# Substitutions in a nanobody against a Bacillaceae cupin

The target was a Bacillaceae protein of the β-barrel cupin family, or possibly one domain of that protein.

Target sequence: MKIYSFKQNTGKSIQKFNSQHVSIHPLLKPDEPFQIGYFYLEANSVLGMHPAMCDQLLMITSGSGWVRVEGEEKIVVEPGMAVFWEEGEMHESGSEDGMTAIVAEGSRLDPERYLPTN

Starting nanobody (VHH) sequence: EVQLVESGGGVVQPGGSLRLSCAASGFTFSRYAMYWYRQAAGIERELIARISSHGTATYVDSVKGRFTISRDNSENTMYLQMNSLRAEDTGLYYCAKLKYQDFLSSTTIWGQGTLVTVSS

The two are predicted to dock like this:
């Protein structure tokens, strides 16, 4: 499991077209088709331990929660953190107070192309 | 069409070594994790080793320290080096690849298997 950041401070300020107070953080540019989903983790939720079906990038958008891999302790996650699992990694996630995230799933996402380590 | 062809099985005495190969075709090998499973008589196939597309290896406890999974992306081939073989390692050894279907869903593509017999 690797943890990356997409917080605004590592983003790019946009000046083109007389833009003001706007920044973008590029996330992914895969060369292969991929699927995107939106996770809703309610308070006291667990998405139970399972293998990653392909490479996965979980991008936290609101709330807070935790992630872990099999045999290791929980890591707290918050908005602006991205969690990467390789295909076959046993992993689990959850939230005490509620969390939302975007997940990208595909055969080679290469998150380090745009995402600094957290 | 995805094809996986195992080779290198045979008869070996306890404490011996074998090297299995899995020749892969019909997909971009370097982009996918690859798996070794084994099946003893009367038992379901069990995962024994995984190697990620980046070369990260994981093993079940029963083979840790004895087996080494590896891959050569230039040859589209995965390997399993099996050392310190035991009678309980006897079985059919399959290479496998997952085919992504949807969130939380995949199917497994199997090779035909190669037989390993560990006997004195």
């Amino acid at each position: 499991m690797k943890i990356y950041s997409f917080k605004q401070n590592t983003g790019k300020s946009i000046q083109k077209f007389n833009s003001q107070h706007v920044s973008i953080h590029p996330l992914l540019k895969p060369d292969e088709p991929f699927q995107i989903g939106y996770f809703y983790l309610e308070a006291n939720s667990v998405l139970g331990m399972h293998p990653a079906m392909c490479d996965q990038l979980l991008m936290i958008t609101s709330g807070s929660g935790w992630v872990r891999v099999e045999g290791e302790e929980k890591i707290v996650v918050e908005p602006g953190m991205a969690v990467f699992w390789e295909e076959g990694e046993m992993h689990e996630s959850g939230s005490e107070d509620g969390m939302t995230a975007i997940v990208a799933e595909g055969s080679r996402l290469d998150p380090e192309r745009y995402l600094p380590t957290n | 069409e995805v094809q996986l062809v195992e080779s290198g099985g045979g008869v070996v005495q306890p404490g011996g070594s074998l090297r299995l190969s899995c020749a892969a075709s019909g997909f971009t090998f370097s982009r996918y994790a690859m798996y070794w499973y084994r099946q003893a008589a009367g038992i379901e196939r069990e995962l024994i080793a995984r190697i990620s597309s980046h070369g990260t290896a994981t093993y079940v406890d029963s083979v840790k320290g004895r087996f080494t999974i590896s891959r050569d992306n230039s040859e589209n081939t995965m390997y399993l080096q099996m050392n310190s073989l035991r009678a309980e390692d006897t079985g059919l050894y399959y290479c496998a690849k997952l085919k992504y279907q949807d969130f939380l869903s995949s199917t497994t593509i199997w090779g035909q298997g190669t037989l390993v017999t560990v006997s004195s």

The site on the target included strand residues Gln35 to Gly37, Asp55, Phe84, Val103 and Glu105, and loops carrying Met53, Glu86, Glu87 and Ser107 to Asp110. All structures and binding outcomes here were computed, and none came from an assay.

Each mutant was built from the running best, initially the starting design, and compared with it. All substitutions were in the binder, and numbering is sequential along each chain.

## Phenylalanine 103 to glutamate

In CDR3, Phe103 lay against target Gln35, Ile36, Gly37, Val103 and Glu105. With glutamate there, predicted affinity fell sharply. No reliable pose emerged, plausibly because a carboxylate suited neither the nonpolar patch nor the neighbouring Glu105.

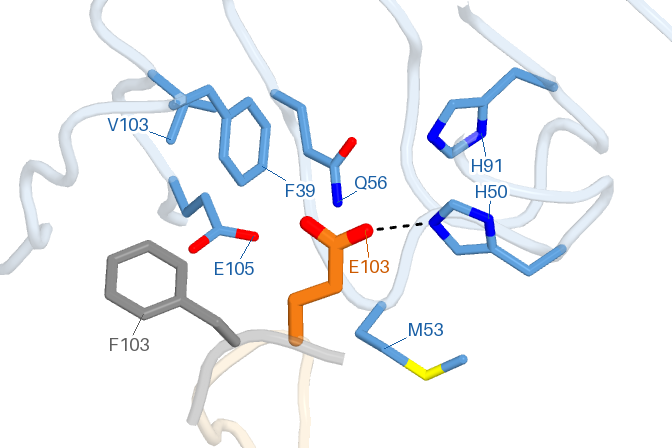
Phenylalanine 103 (old side chain, gray) to glutamate (new, orange), with target residues including Phe39, Val103 and Glu105 in blue. Here and below, any dashes link polar atoms that lie close in one sampled model; the text counts only contacts that most of the models share.

## Phenylalanine 103 to methionine

Methionine replaced the same ring on the target's strands. Computed binding went far down, and the binder could not be placed with confidence. A flexible hydrophobic chain was apparently no substitute for a flat ring.

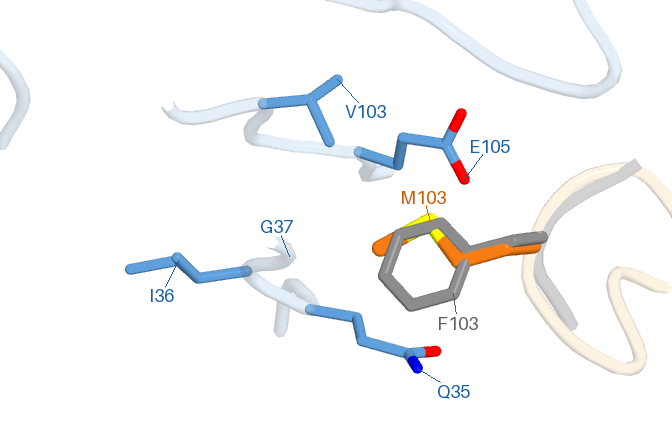
Phenylalanine 103 to methionine, with target Gln35 to Gly37, Val103 and Glu105.

## Tyrosine 32 to glutamine and phenylalanine 103 to leucine

This mutant changed CDR1's Tyr32, which touched target Ser107, along with Phe103 on the strands. It was predicted to bind much worse. Its pose was uncertain, and the loss of either aromatic ring could have been responsible.

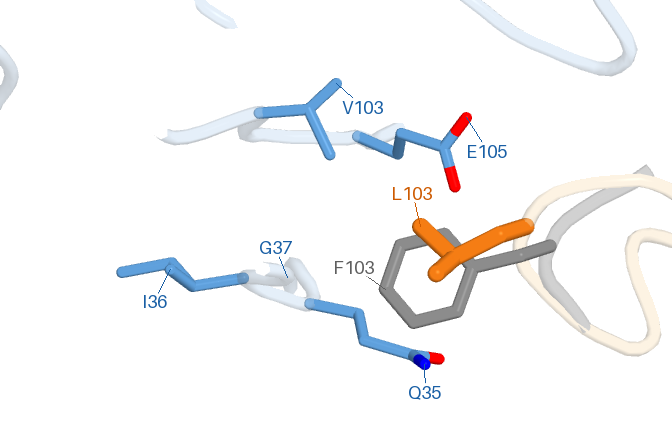
Phenylalanine 103 to leucine, with target Gln35 to Gly37, Val103 and Glu105.

## Arginine 50 to isoleucine

Arg50 in CDR2 hydrogen-bonded to the backbone of target Glu87 and rested against Gly88. Isoleucine was predicted to be strongly deleterious. No dependable complex resulted, perhaps because isoleucine offered this acidic loop neither a side-chain hydrogen bond nor a positive charge.

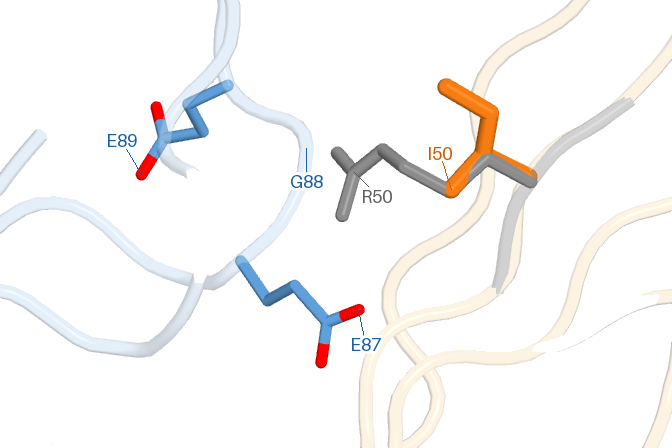
Arginine 50 to isoleucine, superposed on the earlier design's pose, with target Glu87, Gly88 and Glu89.

## Histidine 54 to tyrosine

His54 in CDR2 sat against target Glu86 and Arg108. Predicted affinity rose with tyrosine, and this mutant became the running best.

Tyr54 kept those contacts, reached target Asp55 and Phe84, and hydrogen-bonded to Asp55 and the backbone of Asp110. Binder Arg31 also gained hydrogen bonds to the side chain and backbone of target Ser107, while the backbone of binder Ser53 bonded to target Arg108. The longer, hydroxyl-tipped side chain probably reached partners that histidine could not, settling the nearby loops as well.

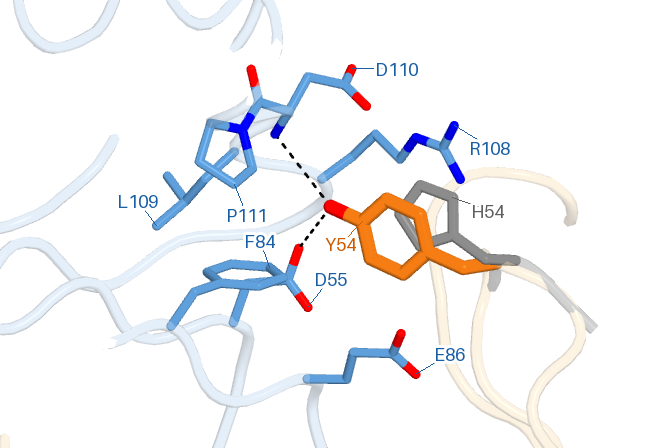
Histidine 54 to tyrosine, with target Asp55, Phe84, Glu86, Arg108 and Asp110.

## Tyrosine 35 to arginine

Tyr35 in CDR1 formed a hydrogen bond with target Glu87. The arginine mutant was expected to be a far weaker binder and had no well-defined pose. Although its charge complemented the glutamate, arginine may have had the wrong geometry.

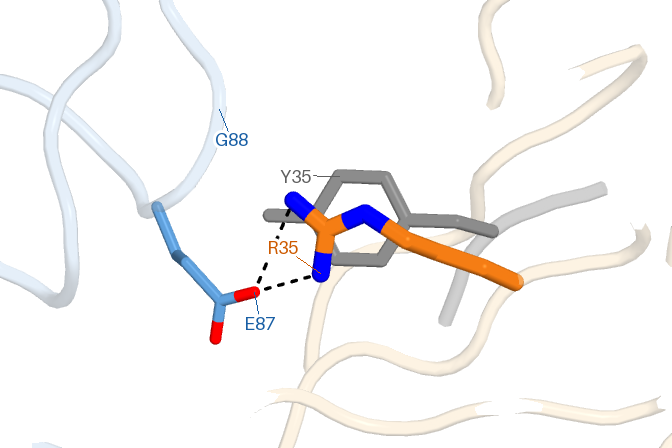
Tyrosine 35 to arginine, with target Glu87 and Gly88.

## Aspartate 102 to tyrosine and phenylalanine 103 to histidine

In CDR3, Asp102 hydrogen-bonded to target Gln35, beside the patch covered by Phe103. Replacing both sent computed binding steeply down.

Tyr102 only grazed Gln35, and His103 touched and hydrogen-bonded to target Glu105 but left the rest of the patch. Binder Tyr100 gained contact with Gln35, whereas Leu98 lost target Glu87 and Arg31 lost its bond to the target's Ser107 backbone. Uncovering the strands was a likely cost, though neither substitution was tested alone.

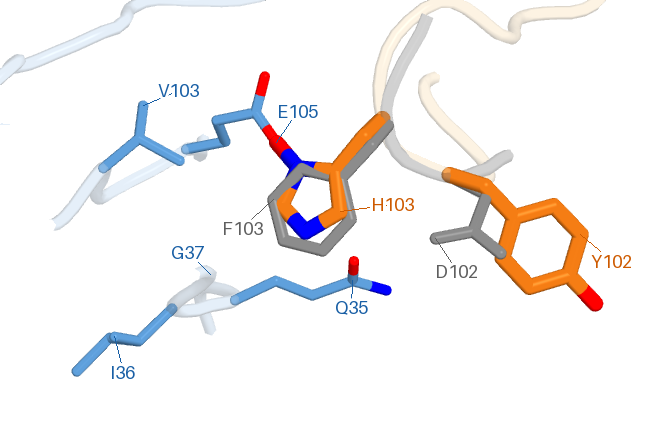
Aspartate 102 to tyrosine and phenylalanine 103 to histidine, with target Gln35 to Gly37, Val103 and Glu105.

## Arginine 31 to tyrosine and phenylalanine 103 to valine

Arg31 in CDR1 bonded to target Ser107 and leaned on Glu32 and Arg108, while Phe103 spanned the strands. The double mutant was predicted to bind far worse.

Tyr31 kept the packing without the hydrogen bonds. The new valine reached only target Glu105, and binder Asp102 lost its bond to target Gln35. Valine seemed too short, but both substitutions may have contributed.

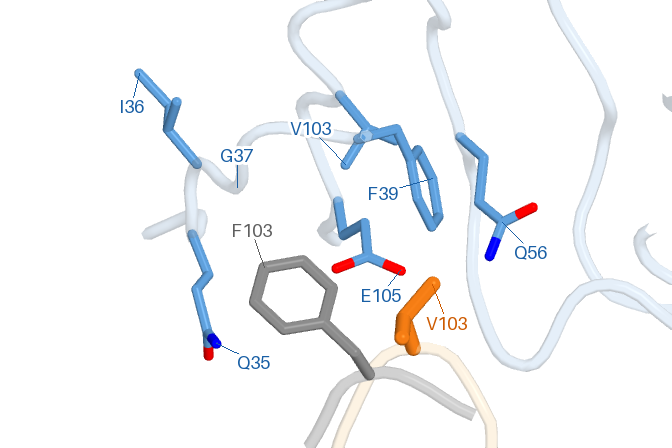
Phenylalanine 103 to valine, with target Gln35 to Gly37, Val103 and Glu105.

## Tyrosine 35 to asparagine and tyrosine 54 to asparagine

Tyr35 bonded to target Glu87, and Tyr54 to target Asp55 and Asp110. With asparagine at both positions, predicted affinity fell a long way. The binding mode was unresolved; the short amides presumably lacked the rings' reach and surface.

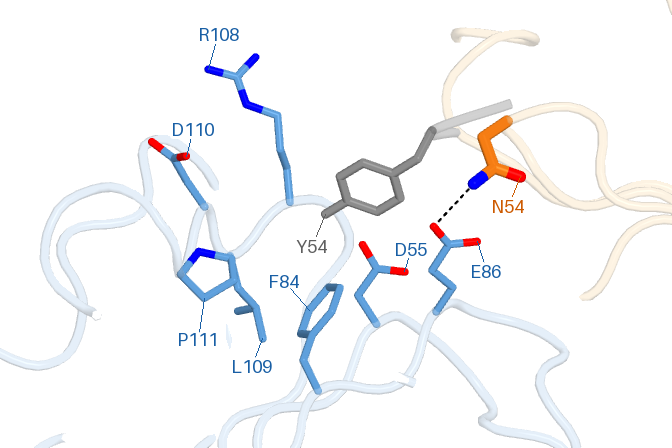
Tyrosine 54 to asparagine, with target Asp55, Phe84, Glu86, Arg108 and Asp110.

## Threonine 56 to phenylalanine

Thr56 in CDR2 hydrogen-bonded to target Glu86. Its substitution was predicted to be highly deleterious.

Phe56 scarcely met Glu86. Binder Arg50 gained a salt bridge to that glutamate, but Ser52 stopped packing against it, and Arg31 lost its bonds to target Ser107. Trading a small hydroxyl-bearing residue for a bulky ring probably shifted the interface.

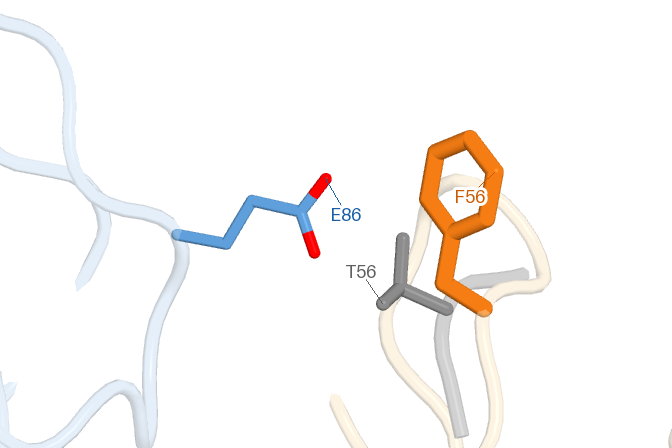
Threonine 56 to phenylalanine, with target Glu86.

## Alanine 33 to glutamate and serine 105 to valine

Ala33 in CDR1 sat against target Glu87 and bonded to it through its own backbone, while Ser105 in CDR3 just brushed target Met53. Computed binding went down heavily for the pair, with no trustworthy pose. Repulsion between the new glutamate and Glu87 was one possible cause.

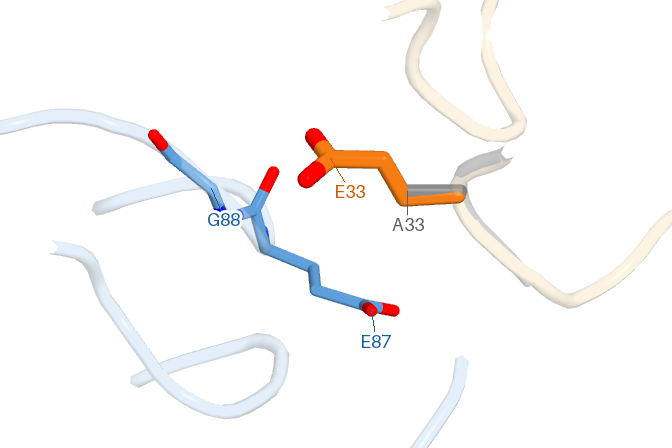
Alanine 33 to glutamate, superposed on the earlier design's pose, with target Glu87 and Gly88.

## Alanine 33 to arginine

Here a positive residue replaced the alanine beside target Glu87. The mutant was expected to be a much weaker binder, and its placement was uncertain. Since even a complementary charge fared poorly, space was probably limiting.

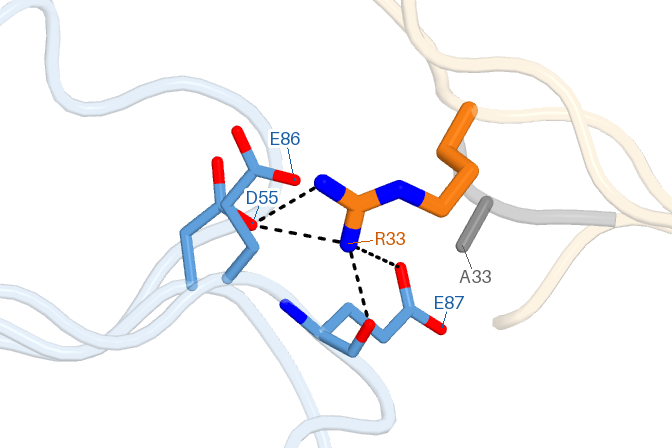
Alanine 33 to arginine, with target Asp55, Glu86 and Glu87.

## Alanine 33 to histidine and serine 105 to isoleucine

Ala33, against target Glu87, changed together with Ser105, at the edge of target Met53. Predicted affinity fell steeply, and no convincing complex formed. Crowding at position 33 would again fit, although isoleucine's share was unknown.

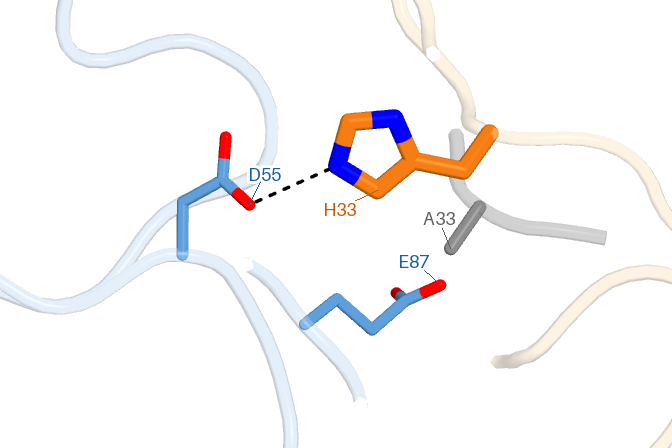
Alanine 33 to histidine, with target Asp55 and Glu87.

## Arginine 31 to leucine and serine 53 to tyrosine

Arg31 hydrogen-bonded to target Ser107, and the backbone of CDR2's Ser53 to target Arg108. Together the substitutions were predicted to be severely deleterious.

Leu31 retained only its packing against target Glu32 and Arg108. Tyr53 bonded to target Asp55 and touched Arg108, and binder Arg50 gained a salt bridge to target Glu86. However, binder Ser52 lost its hold on Glu86, and Tyr32 left Ser107. The new contacts apparently could not make up for the disrupted ones.

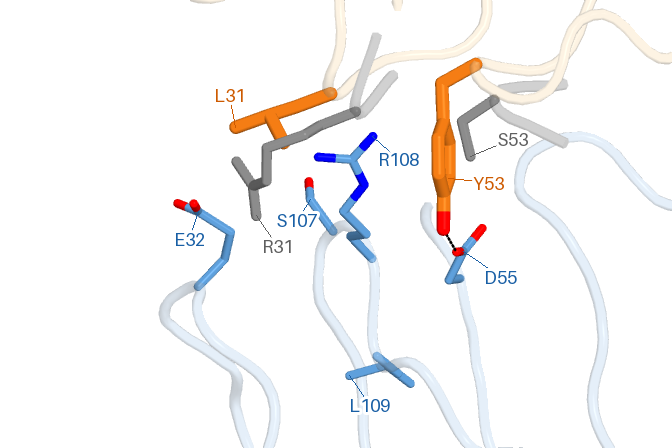
Arginine 31 to leucine and serine 53 to tyrosine, with target Glu32, Asp55, Ser107 and Arg108.

## Tyrosine 100 to arginine

Tyr100 in CDR3 lay against target Met53, Cys54 and Glu105, hydrogen-bonding to the last. With arginine, the nanobody was predicted to bind worse.

Arg100 kept Cys54 and bonded to target Gln35 instead of pairing with Glu105. Binder Asp102 lost its bond to Gln35, as did Arg31 to the target's Ser107 backbone. Tyrosine likely fitted better between Met53 and Glu105.

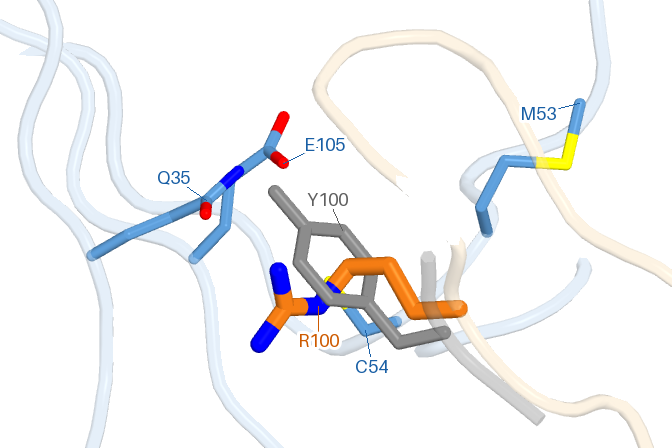
Tyrosine 100 to arginine, with target Gln35, Met53, Cys54 and Glu105.

## Tyrosine 54 to histidine and tyrosine 100 to isoleucine

Tyr54 bridged target Asp55 and Asp110, and Tyr100 covered target Met53, Cys54 and Glu105. Computed binding went far down when both were replaced, leaving no reliable pose. The mutant differed from the starting design only by Ile100, suggesting that a short branched chain there added to the cost of restoring histidine.

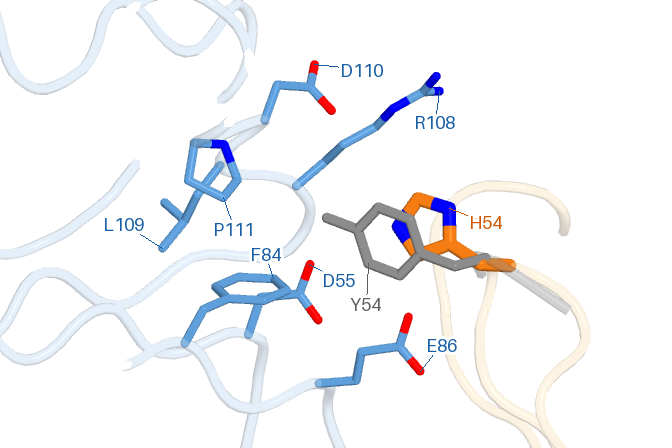
Tyrosine 54 to histidine, with target Asp55, Phe84, Glu86, Arg108 and Asp110.

## Serine 106 to alanine

Ser106 in CDR3 rested on target Met53. Alanine was predicted to be beneficial and joined Tyr54 in the running best. The contacts were unchanged and did not explain the gain, though a methyl group may suit methionine better than a hydroxyl does.

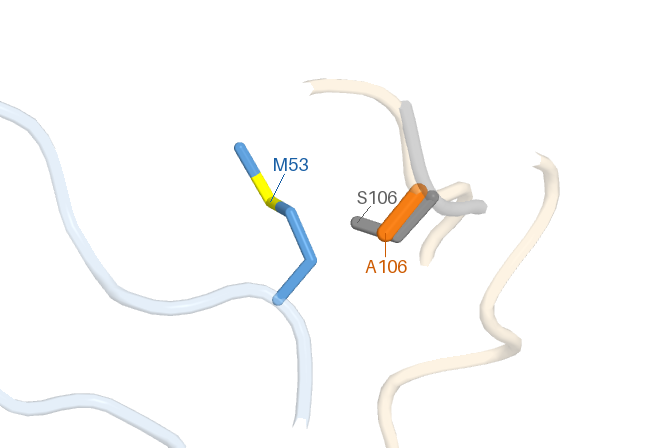
Serine 106 to alanine, with target Met53.

## Alanine 57 to lysine and aspartate 102 to glycine

Ala57 in CDR2 had no consistent target contact, while Asp102 bonded to target Gln35. Predicted affinity rose, and both substitutions were carried forward.

Lys57 likewise found no steady partner, and Gly102 only skimmed target Gln35 and Glu105, but binder Tyr100 gained a hydrogen bond to Gln35. Glycine may have let CDR3 adjust, or the more positive net charge may have suited this acidic site. Neither substitution could be credited alone.

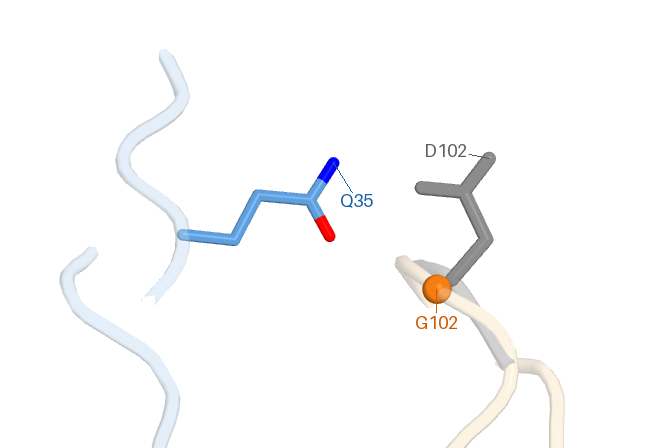
Aspartate 102 to glycine, with target Gln35.

## The resulting design and the target's preferences

The overall best combined histidine 54 to tyrosine, alanine 57 to lysine, aspartate 102 to glycine and serine 106 to alanine. It was predicted to bind far better than the start, with a confidently modelled interface.

Final sequence: EVQLVESGGGVVQPGGSLRLSCAASGFTFSRYAMYWYRQAAGIERELIARISSYGTKTYVDSVKGRFTISRDNSENTMYLQMNSLRAEDTGLYYCAKLKYQGFLSATTIWGQGTLVTVSS

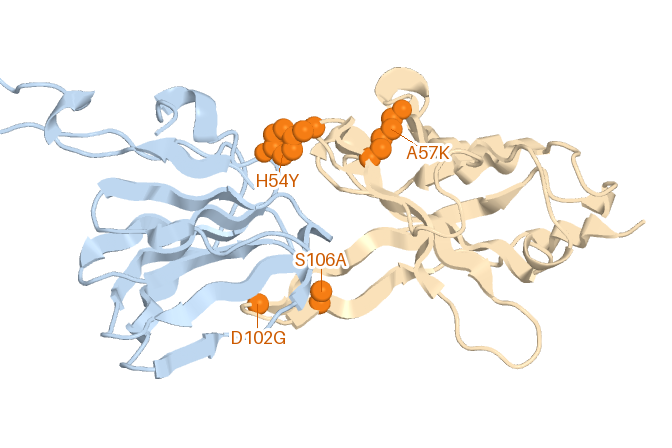
The whole final complex, with the target pale blue, the binder pale orange and side chains that differ from the start as orange spheres.

The predictions favored aromatic residues at three binder positions: Phe103 across the target's strands, Tyr100 between target Met53 and Glu105, and Tyr54 reaching target Asp55 and the Asp110 backbone. Around target Glu86 and Glu87, they favored a small binder Ala33 and hydrogen bonds from Tyr35, Arg50, Ser52 and Thr56, with binder Arg31 holding target Ser107. They also preferred alanine at binder position 106, and Lys57 together with Gly102.

They disfavored bulk at binder positions 33 and 56, and every mutant lacking Phe103, even when the replacement was hydrophobic. Despite the site's acidity, arginine at 33, 35 or 100 lowered computed binding, so shape and hydrogen-bond geometry appeared to matter more than simply adding opposite charge.